The target was an ArnR1-like winged helix-turn-helix domain-containing protein from a Candidatus Bathyarchaeota archaeon, and the binder was a 122-residue nanobody. Every structure and binding outcome here came from a computed model of the interface, with nothing measured.

Target sequence: MMSPRRSQLEIRLNILSAVRDGVDKPTRIMYAANMSWKPVQRILSHLVEQGLLEVRMNTESRQSKRLYVLTDKGANVIDYFEKAKEILSLEEVYAGD

Starting nanobody: QVQLQESGGGLVQAGGSLRLSCAASGTISGRNVMGWYRQAPGKEREFVATITSLGYTNYADSVKGRFTISRDNAKNTVYLQMNSLKPEDTAVYYCAVIPLNADSGVDVYFYWGQGTQVTVSS

Residues are numbered sequentially along each chain, without an antibody numbering scheme.

The starting design lay across a target helix and the neighboring strands. On the helix, CDR1 residue R31 formed a salt bridge with target E49, and CDR2 residues T52, S53 and L54 gathered around the same glutamate. L100 in CDR3 rested against target S45 and V48, while binder Y56 reached target Q50, G51 and K73. On the strands, target M57 was surrounded by framework residues Y37, R45 and W112 and by CDR3 residue F110, which also met target R56 and R66. This was the first working design.

## Mutant 1: G105->P

G105->P, in CDR3, left predicted affinity about the same. The glycine had only grazed target W37, whereas proline lay against target P26, T27, M30 and W37. The extra nonpolar contact brought no evident benefit, and the edit was not kept.

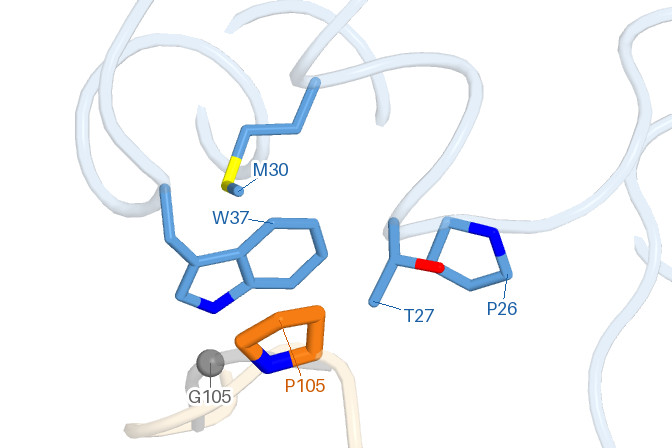
G105->P near target P26, T27, M30 and W37, with the old binder laid onto the new pose, the old side chain gray, the new one orange and target residues blue. Dashes in these pictures mark polar contacts in a single prediction; some don't hold up in repeat predictions, and the text doesn't count them.

## Mutant 2: P99->D and S104->G

The CDR3 edits P99->D and S104->G were together predicted to boost binding. The backbone of P99 had hydrogen-bonded to target R66, and S104 had brushed target W37, but neither replacement held a consistent contact. Elsewhere, binder V106 settled against target K38 and binder N58 hydrogen-bonded to target E54, while binder Y37 lost its bond to the target M57 backbone. Removing a proline and adding a glycine may have let the loop settle differently. This mutant became the working design.

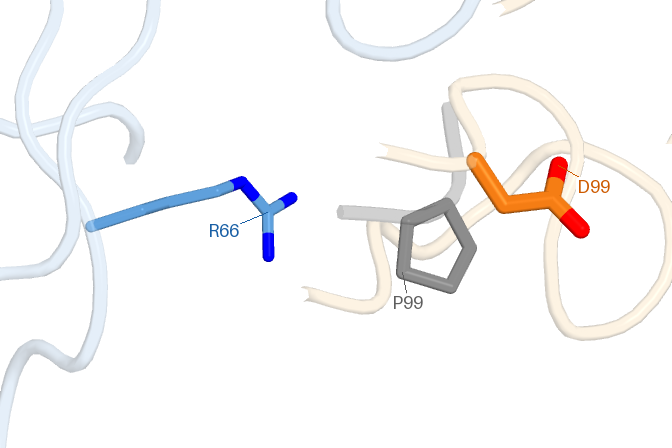
P99->D, shown with target R66.

## Mutant 3: S53->Y and N58->S

Combining S53->Y and N58->S in CDR2 gave a poorer predicted binder. Tyrosine lost the serine's hydrogen bond to target E49, and binder T52 also let go of that residue. S58 kept a hydrogen bond to target E54 and added one to target R56. The bulky ring may have unsettled CDR2 beside the helix, but the two edits could not be separated, and both were dropped.

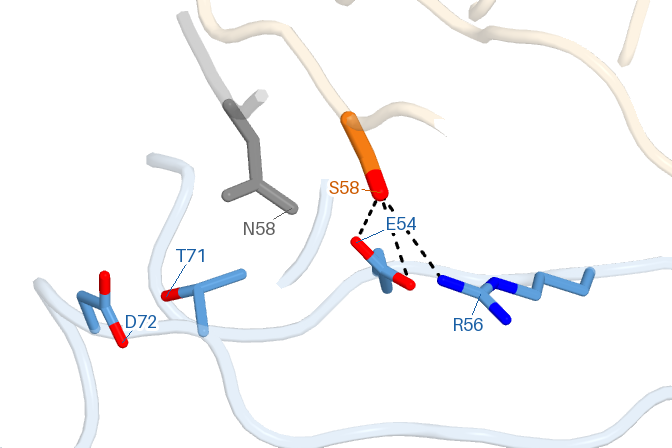
N58->S among target E54, R56, T71 and D72.

## Mutant 4: L100->T and V106->S

L100->T with V106->S, both in CDR3, produced a large predicted loss. In the working design, L100 lay against target V48 and E49 with its backbone bonded to target S45, and V106 touched target K38. The mutant could not be placed reliably on the target. Trading both hydrophobic side chains for small polar ones plausibly loosened the loop's hold on the helix.

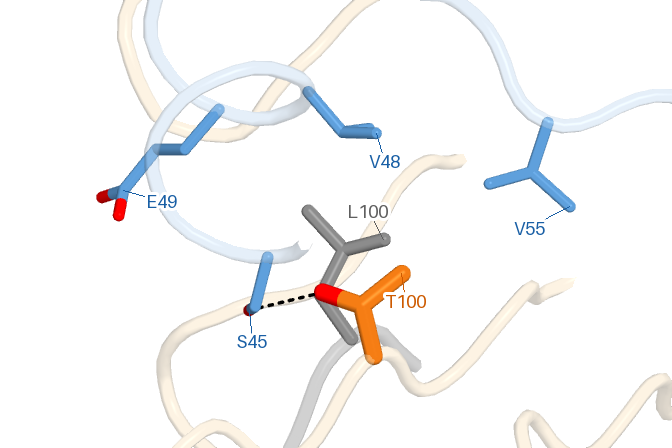
L100->T with target S45, V48, E49 and V55.

## Mutant 5: G105->W and D107->G

The calculation strongly disfavored the CDR3 pair G105->W and D107->G. Glycine 105 had skimmed target Q41 and R42, and the tryptophan made a backbone hydrogen bond to target W37. Removing D107 erased a salt bridge with target R66, and binder L100 and V106 lost contacts along the helix. The missing charge, the added bulk or both could have been responsible.

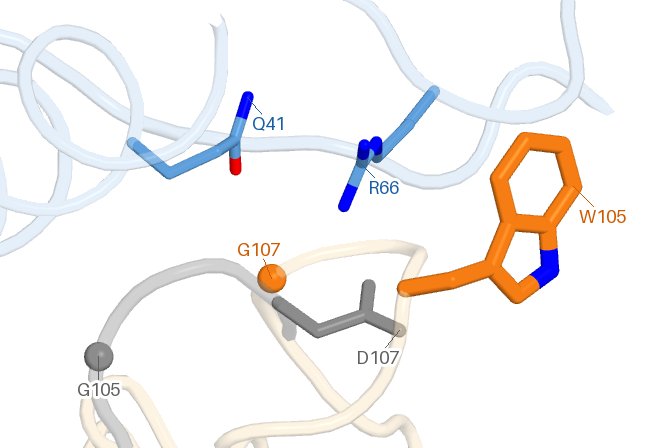
G105->W and D107->G near target Q41 and R66, with the old binder laid onto the new pose.

## Mutant 6: F110->E

Predicted affinity was higher with F110->E in CDR3. Phenylalanine had leaned on target R56, M57 and R66. Glutamate still touched M57, reached target K65 and formed a salt bridge with R66, so an acid appeared to suit this basic patch. The pose shifted too: binder Y37 regained its hydrogen bond to the target M57 backbone and binder V33 met target V55, while binder R31 lost its salt bridge with target E49. The edit was carried into the working design.

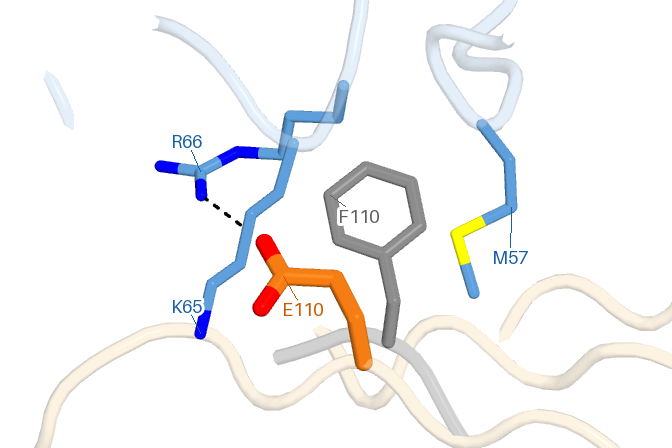
F110->E beside target M57, K65 and R66, with the old binder laid onto the new pose.

## Mutant 7: A102->V

A102->V, in CDR3, made no appreciable difference to the prediction. Alanine had no lasting contact, and valine reached target Q41 and R42, polar residues that probably offered it little hydrophobic surface. At target E49, the salt bridge from binder R31 returned and the hydrogen bond from binder S53 disappeared. The working design stayed as it was.

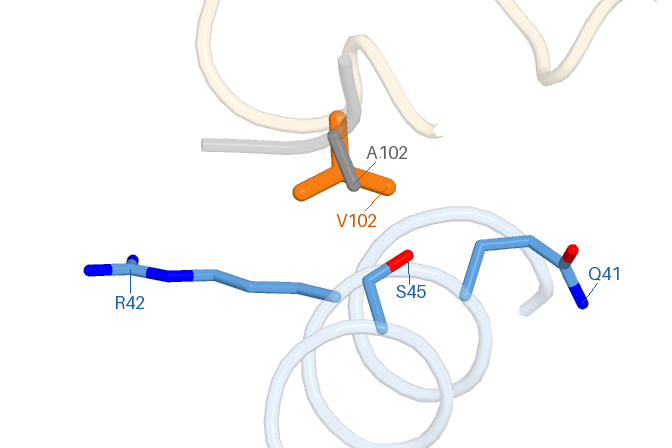
A102->V beside target Q41, R42 and S45.

## Mutant 8: A102->V and E110->W

Pairing A102->V with E110->W was predicted to diminish binding sharply. Valine again touched target R42. Tryptophan spread over target V55, R56 and M57 but gave up the salt bridge to target R66, and framework residues Y37 and R45 lost contacts with target T59. Since A102->V alone had been neutral, the tryptophan was the likely cause, removing a charge pair and perhaps crowding the strands.

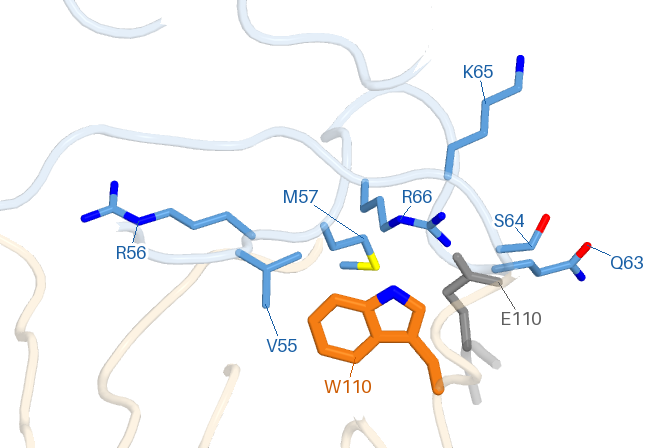
E110->W with target V55, R56, M57 and Q63 through R66.

## Mutant 9: V108->P and Y109->D

A predicted loss followed V108->P and Y109->D in CDR3. Proline touched target R66 as valine had, and position 109 stayed clear of the target with either side chain. Framework E44 came close to target E60, a potentially repulsive pairing. The edited residues' own contacts did not explain the result.

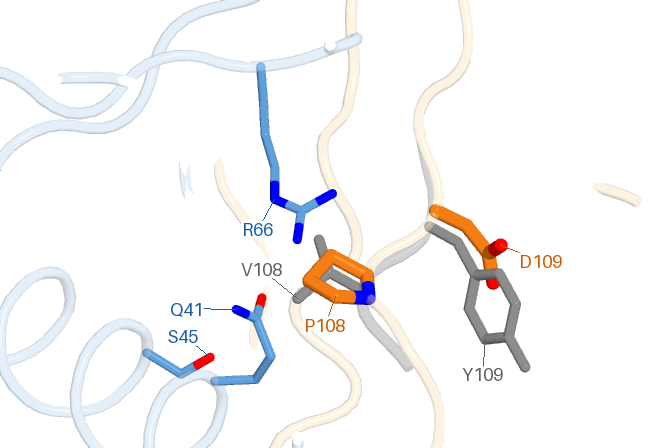
V108->P and Y109->D near target Q41, S45 and R66.

## Mutant 10: S53->N and A102->S

With S53->N in CDR2 and A102->S in CDR3, predicted binding was essentially unchanged. Asparagine only grazed target E49, where serine had made a hydrogen bond, and position 102 remained out of contact. Binder R31 formed its salt bridge with target E49, possibly compensating. Neither edit was kept.

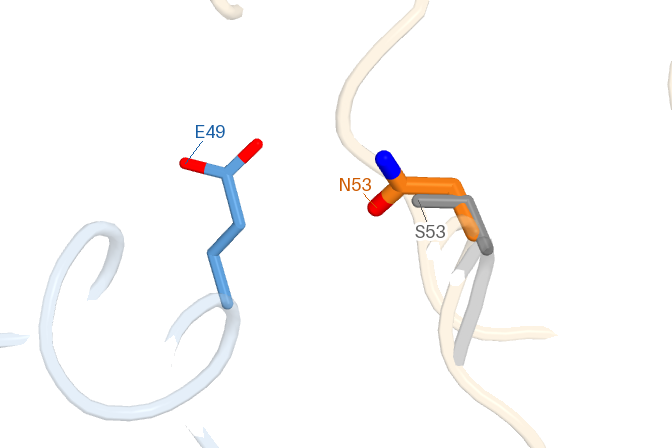
S53->N beside target E49.

## Mutant 11: A102->S

On its own, A102->S was neither favored nor disfavored. Neither alanine nor serine engaged the target consistently, and binder R31 again replaced binder S53 at target E49. Taken with the valine result, this suggested that position 102 mattered little to the interface.

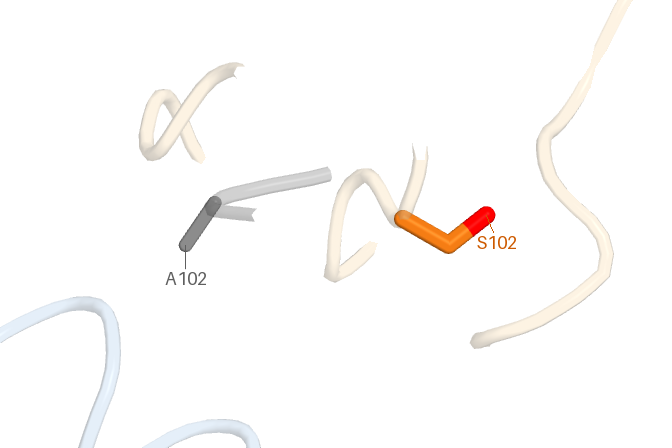
A102->S, with the old binder laid onto the new pose and no target residue close enough to draw.

## Mutant 12: A96->S and G105->D

The CDR3 edits A96->S and G105->D gave a comparable predicted binder. Serine touched target M57 just as alanine had. Aspartate, replacing a glycine that was out of contact, only brushed target K38 and formed no salt bridge. Merely placing an acid near a lysine did not seem to be enough, and the pair was set aside.

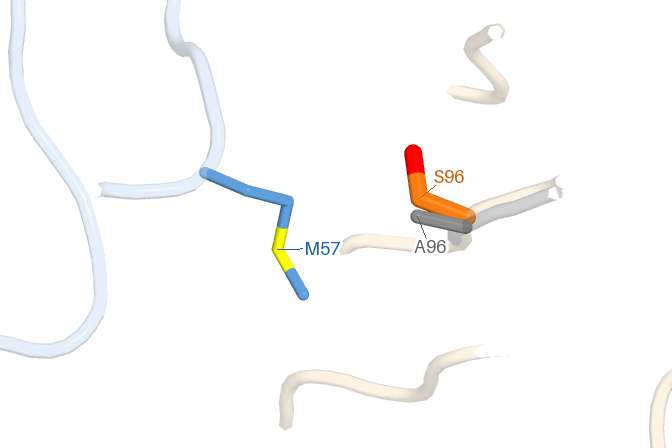
A96->S beside target M57.

## Mutant 13: T50->H and N58->H

Predicted affinity was lower after T50->H and N58->H in CDR2. Threonine had hydrogen-bonded to target E54, whereas H50 bonded to the target V55 backbone and lay against target R56. H58 kept the asparagine's contact with target E54 and also reached target T71. The lost bond to E54, or a poor fit of two rings along the strand, may have outweighed the additions.

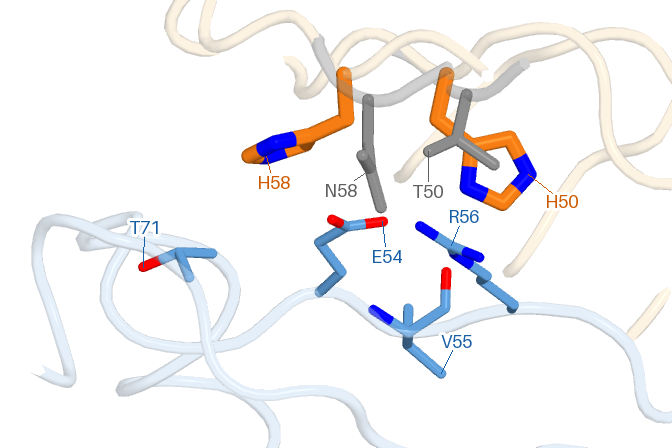
T50->H and N58->H with target E54, V55, R56 and T71.

## Mutant 14: L100->V

L100->V, in CDR3, was disfavored by the calculation. Leucine had covered target S45 and V48. The shorter valine still touched S45 and bonded to it through the backbone, but no longer reached V48. This single edit suggested that hydrophobic reach mattered here, consistent with the loss in the mutant carrying the similarly short threonine.

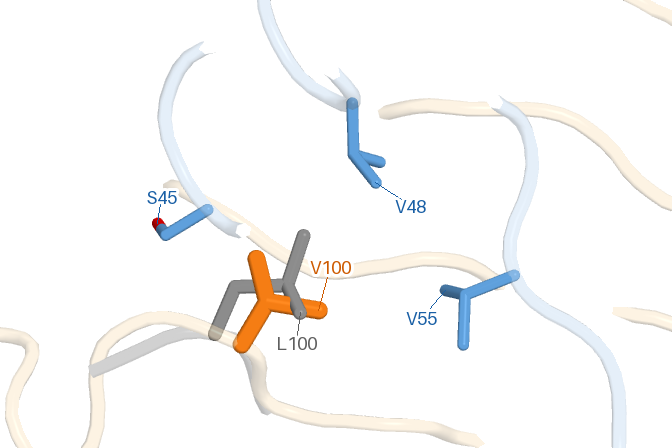
L100->V with target S45, V48 and V55.

## Mutant 15: V97->W and E110->Q

V97->W together with E110->Q, both in CDR3, yielded a far poorer predicted binder. Valine had grazed target M57, and tryptophan found no stable contact. Glutamine stayed against target M57 and K65, but offered target R66 a neutral hydrogen bond in place of the salt bridge. That fitted a preference for negative charge at 110, although the large tryptophan could also have disturbed the base of the loop.

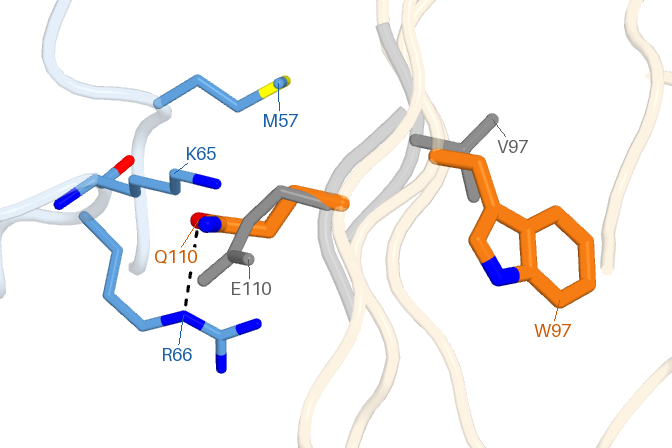
E110->Q and V97->W near target M57, K65 and R66.

## Mutant 16: S53->G

The prediction hardly moved with S53->G in CDR2. Glycine lost the hydrogen bond to target E49, and binder R31 again paired with that glutamate. The serine's bond thus looked dispensable, and its removal alone was unlikely to explain the loss in mutant 3. The edit was not adopted.

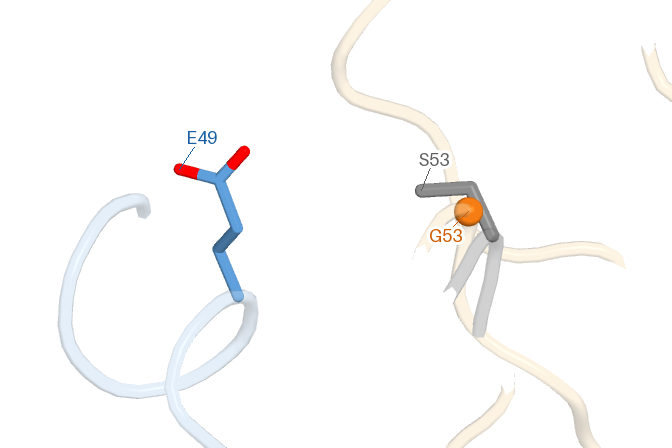
S53->G beside target E49.

## Mutant 17: T50->N and L54->G

The calculation favored T50->N with L54->G in CDR2. Asparagine preserved the threonine's hydrogen bond to target E54 and added one to the target V55 backbone, whereas histidine had bonded only to the backbone. Glycine removed the leucine's contact with the charged target E49. Binder R31 paired with that glutamate, and binder Y56 gained a hydrogen bond to the target Q50 backbone. Better polar matching was a plausible reason, though neither edit was tested alone. Both entered the working design.

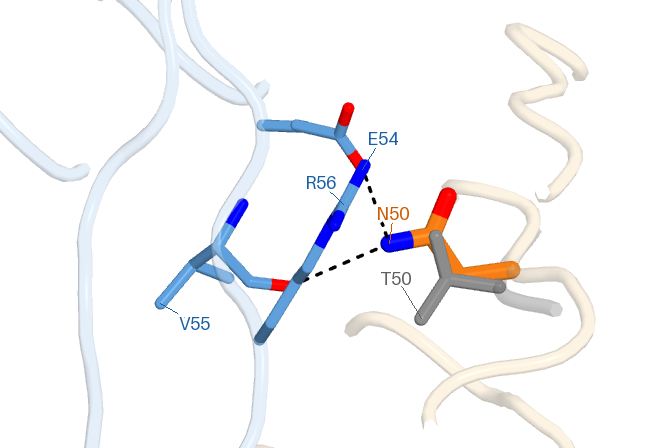
T50->N with target E54, V55 and R56.

## Mutant 18: R31->I and L100->P

R31->I in CDR1 and L100->P in CDR3 led to much lower predicted affinity. R31 had formed a salt bridge with target E49, and L100 had rested on target S45 and V48. No dependable binding arrangement emerged for the mutant. Isoleucine cannot pair with an acid, and proline is short and constrains the backbone, so either edit could have weakened the hold on the helix.

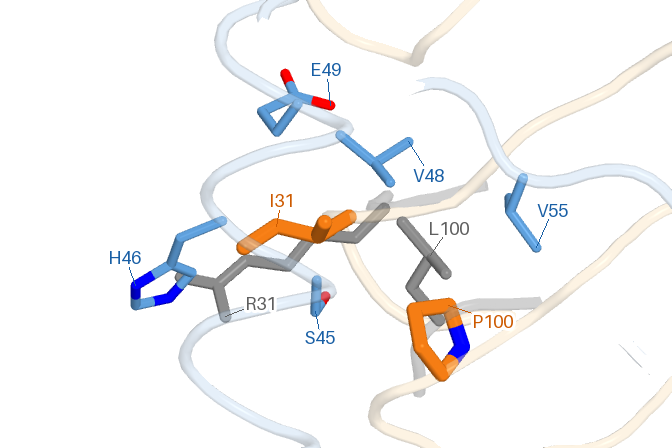
R31->I and L100->P with target S45, H46, V48, E49 and V55.

## The final design and the target's preferences

The best design was mutant 17, carrying T50->N, L54->G, P99->D, S104->G and F110->E. It was a far better predicted binder than the start, and its interface was modelled with confidence.

Final nanobody: QVQLQESGGGLVQAGGSLRLSCAASGTISGRNVMGWYRQAPGKEREFVANITSGGYTNYADSVKGRFTISRDNAKNTVYLQMNSLKPEDTAVYYCAVIDLNADGGVDVYEYWGQGTQVTVSS

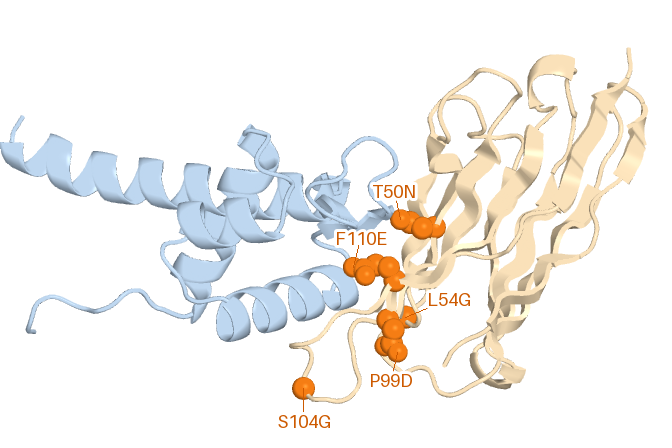
The whole final complex, with the target pale blue, the binder pale orange and side chains that differ from the start as orange spheres.

The predictions favored a binder that held both the helix and the strands. The clearest preferences, each supported by a single edit, were leucine over valine at binder 100, to reach target V48, and glutamate over phenylalanine at 110, to pair with target R66 beside K65. With evidence only from paired edits, they also favored asparagine at 50, bonding to target E54 and the V55 backbone, glycine at 54, and a CDR3 containing D99 and G104.

Binder Y37, A96, I98 and W112 enclosed target M57, and binder Y56 bonded to target Q50 and K73. Of these, only A96 was varied, so their importance was inferred from the structure. Binder R31 supplied a positive partner for target E49, although that salt bridge came and went without tracking the outcomes. Binder positions 53, 102 and 105 tolerated modest substitutions without predicted gain.

The calculations argued against shortening L100 or exchanging E110 for an aromatic residue. Pairs that neutralized E110, removed D107, or introduced bulky rings at 50, 53, 58, 97 or 105 also fared worse. Additional contact alone was a poor guide: what the predictions favored was hydrophobic reach on the helix, hydrogen bonding along the strand and negative charge beside the target's basic patch.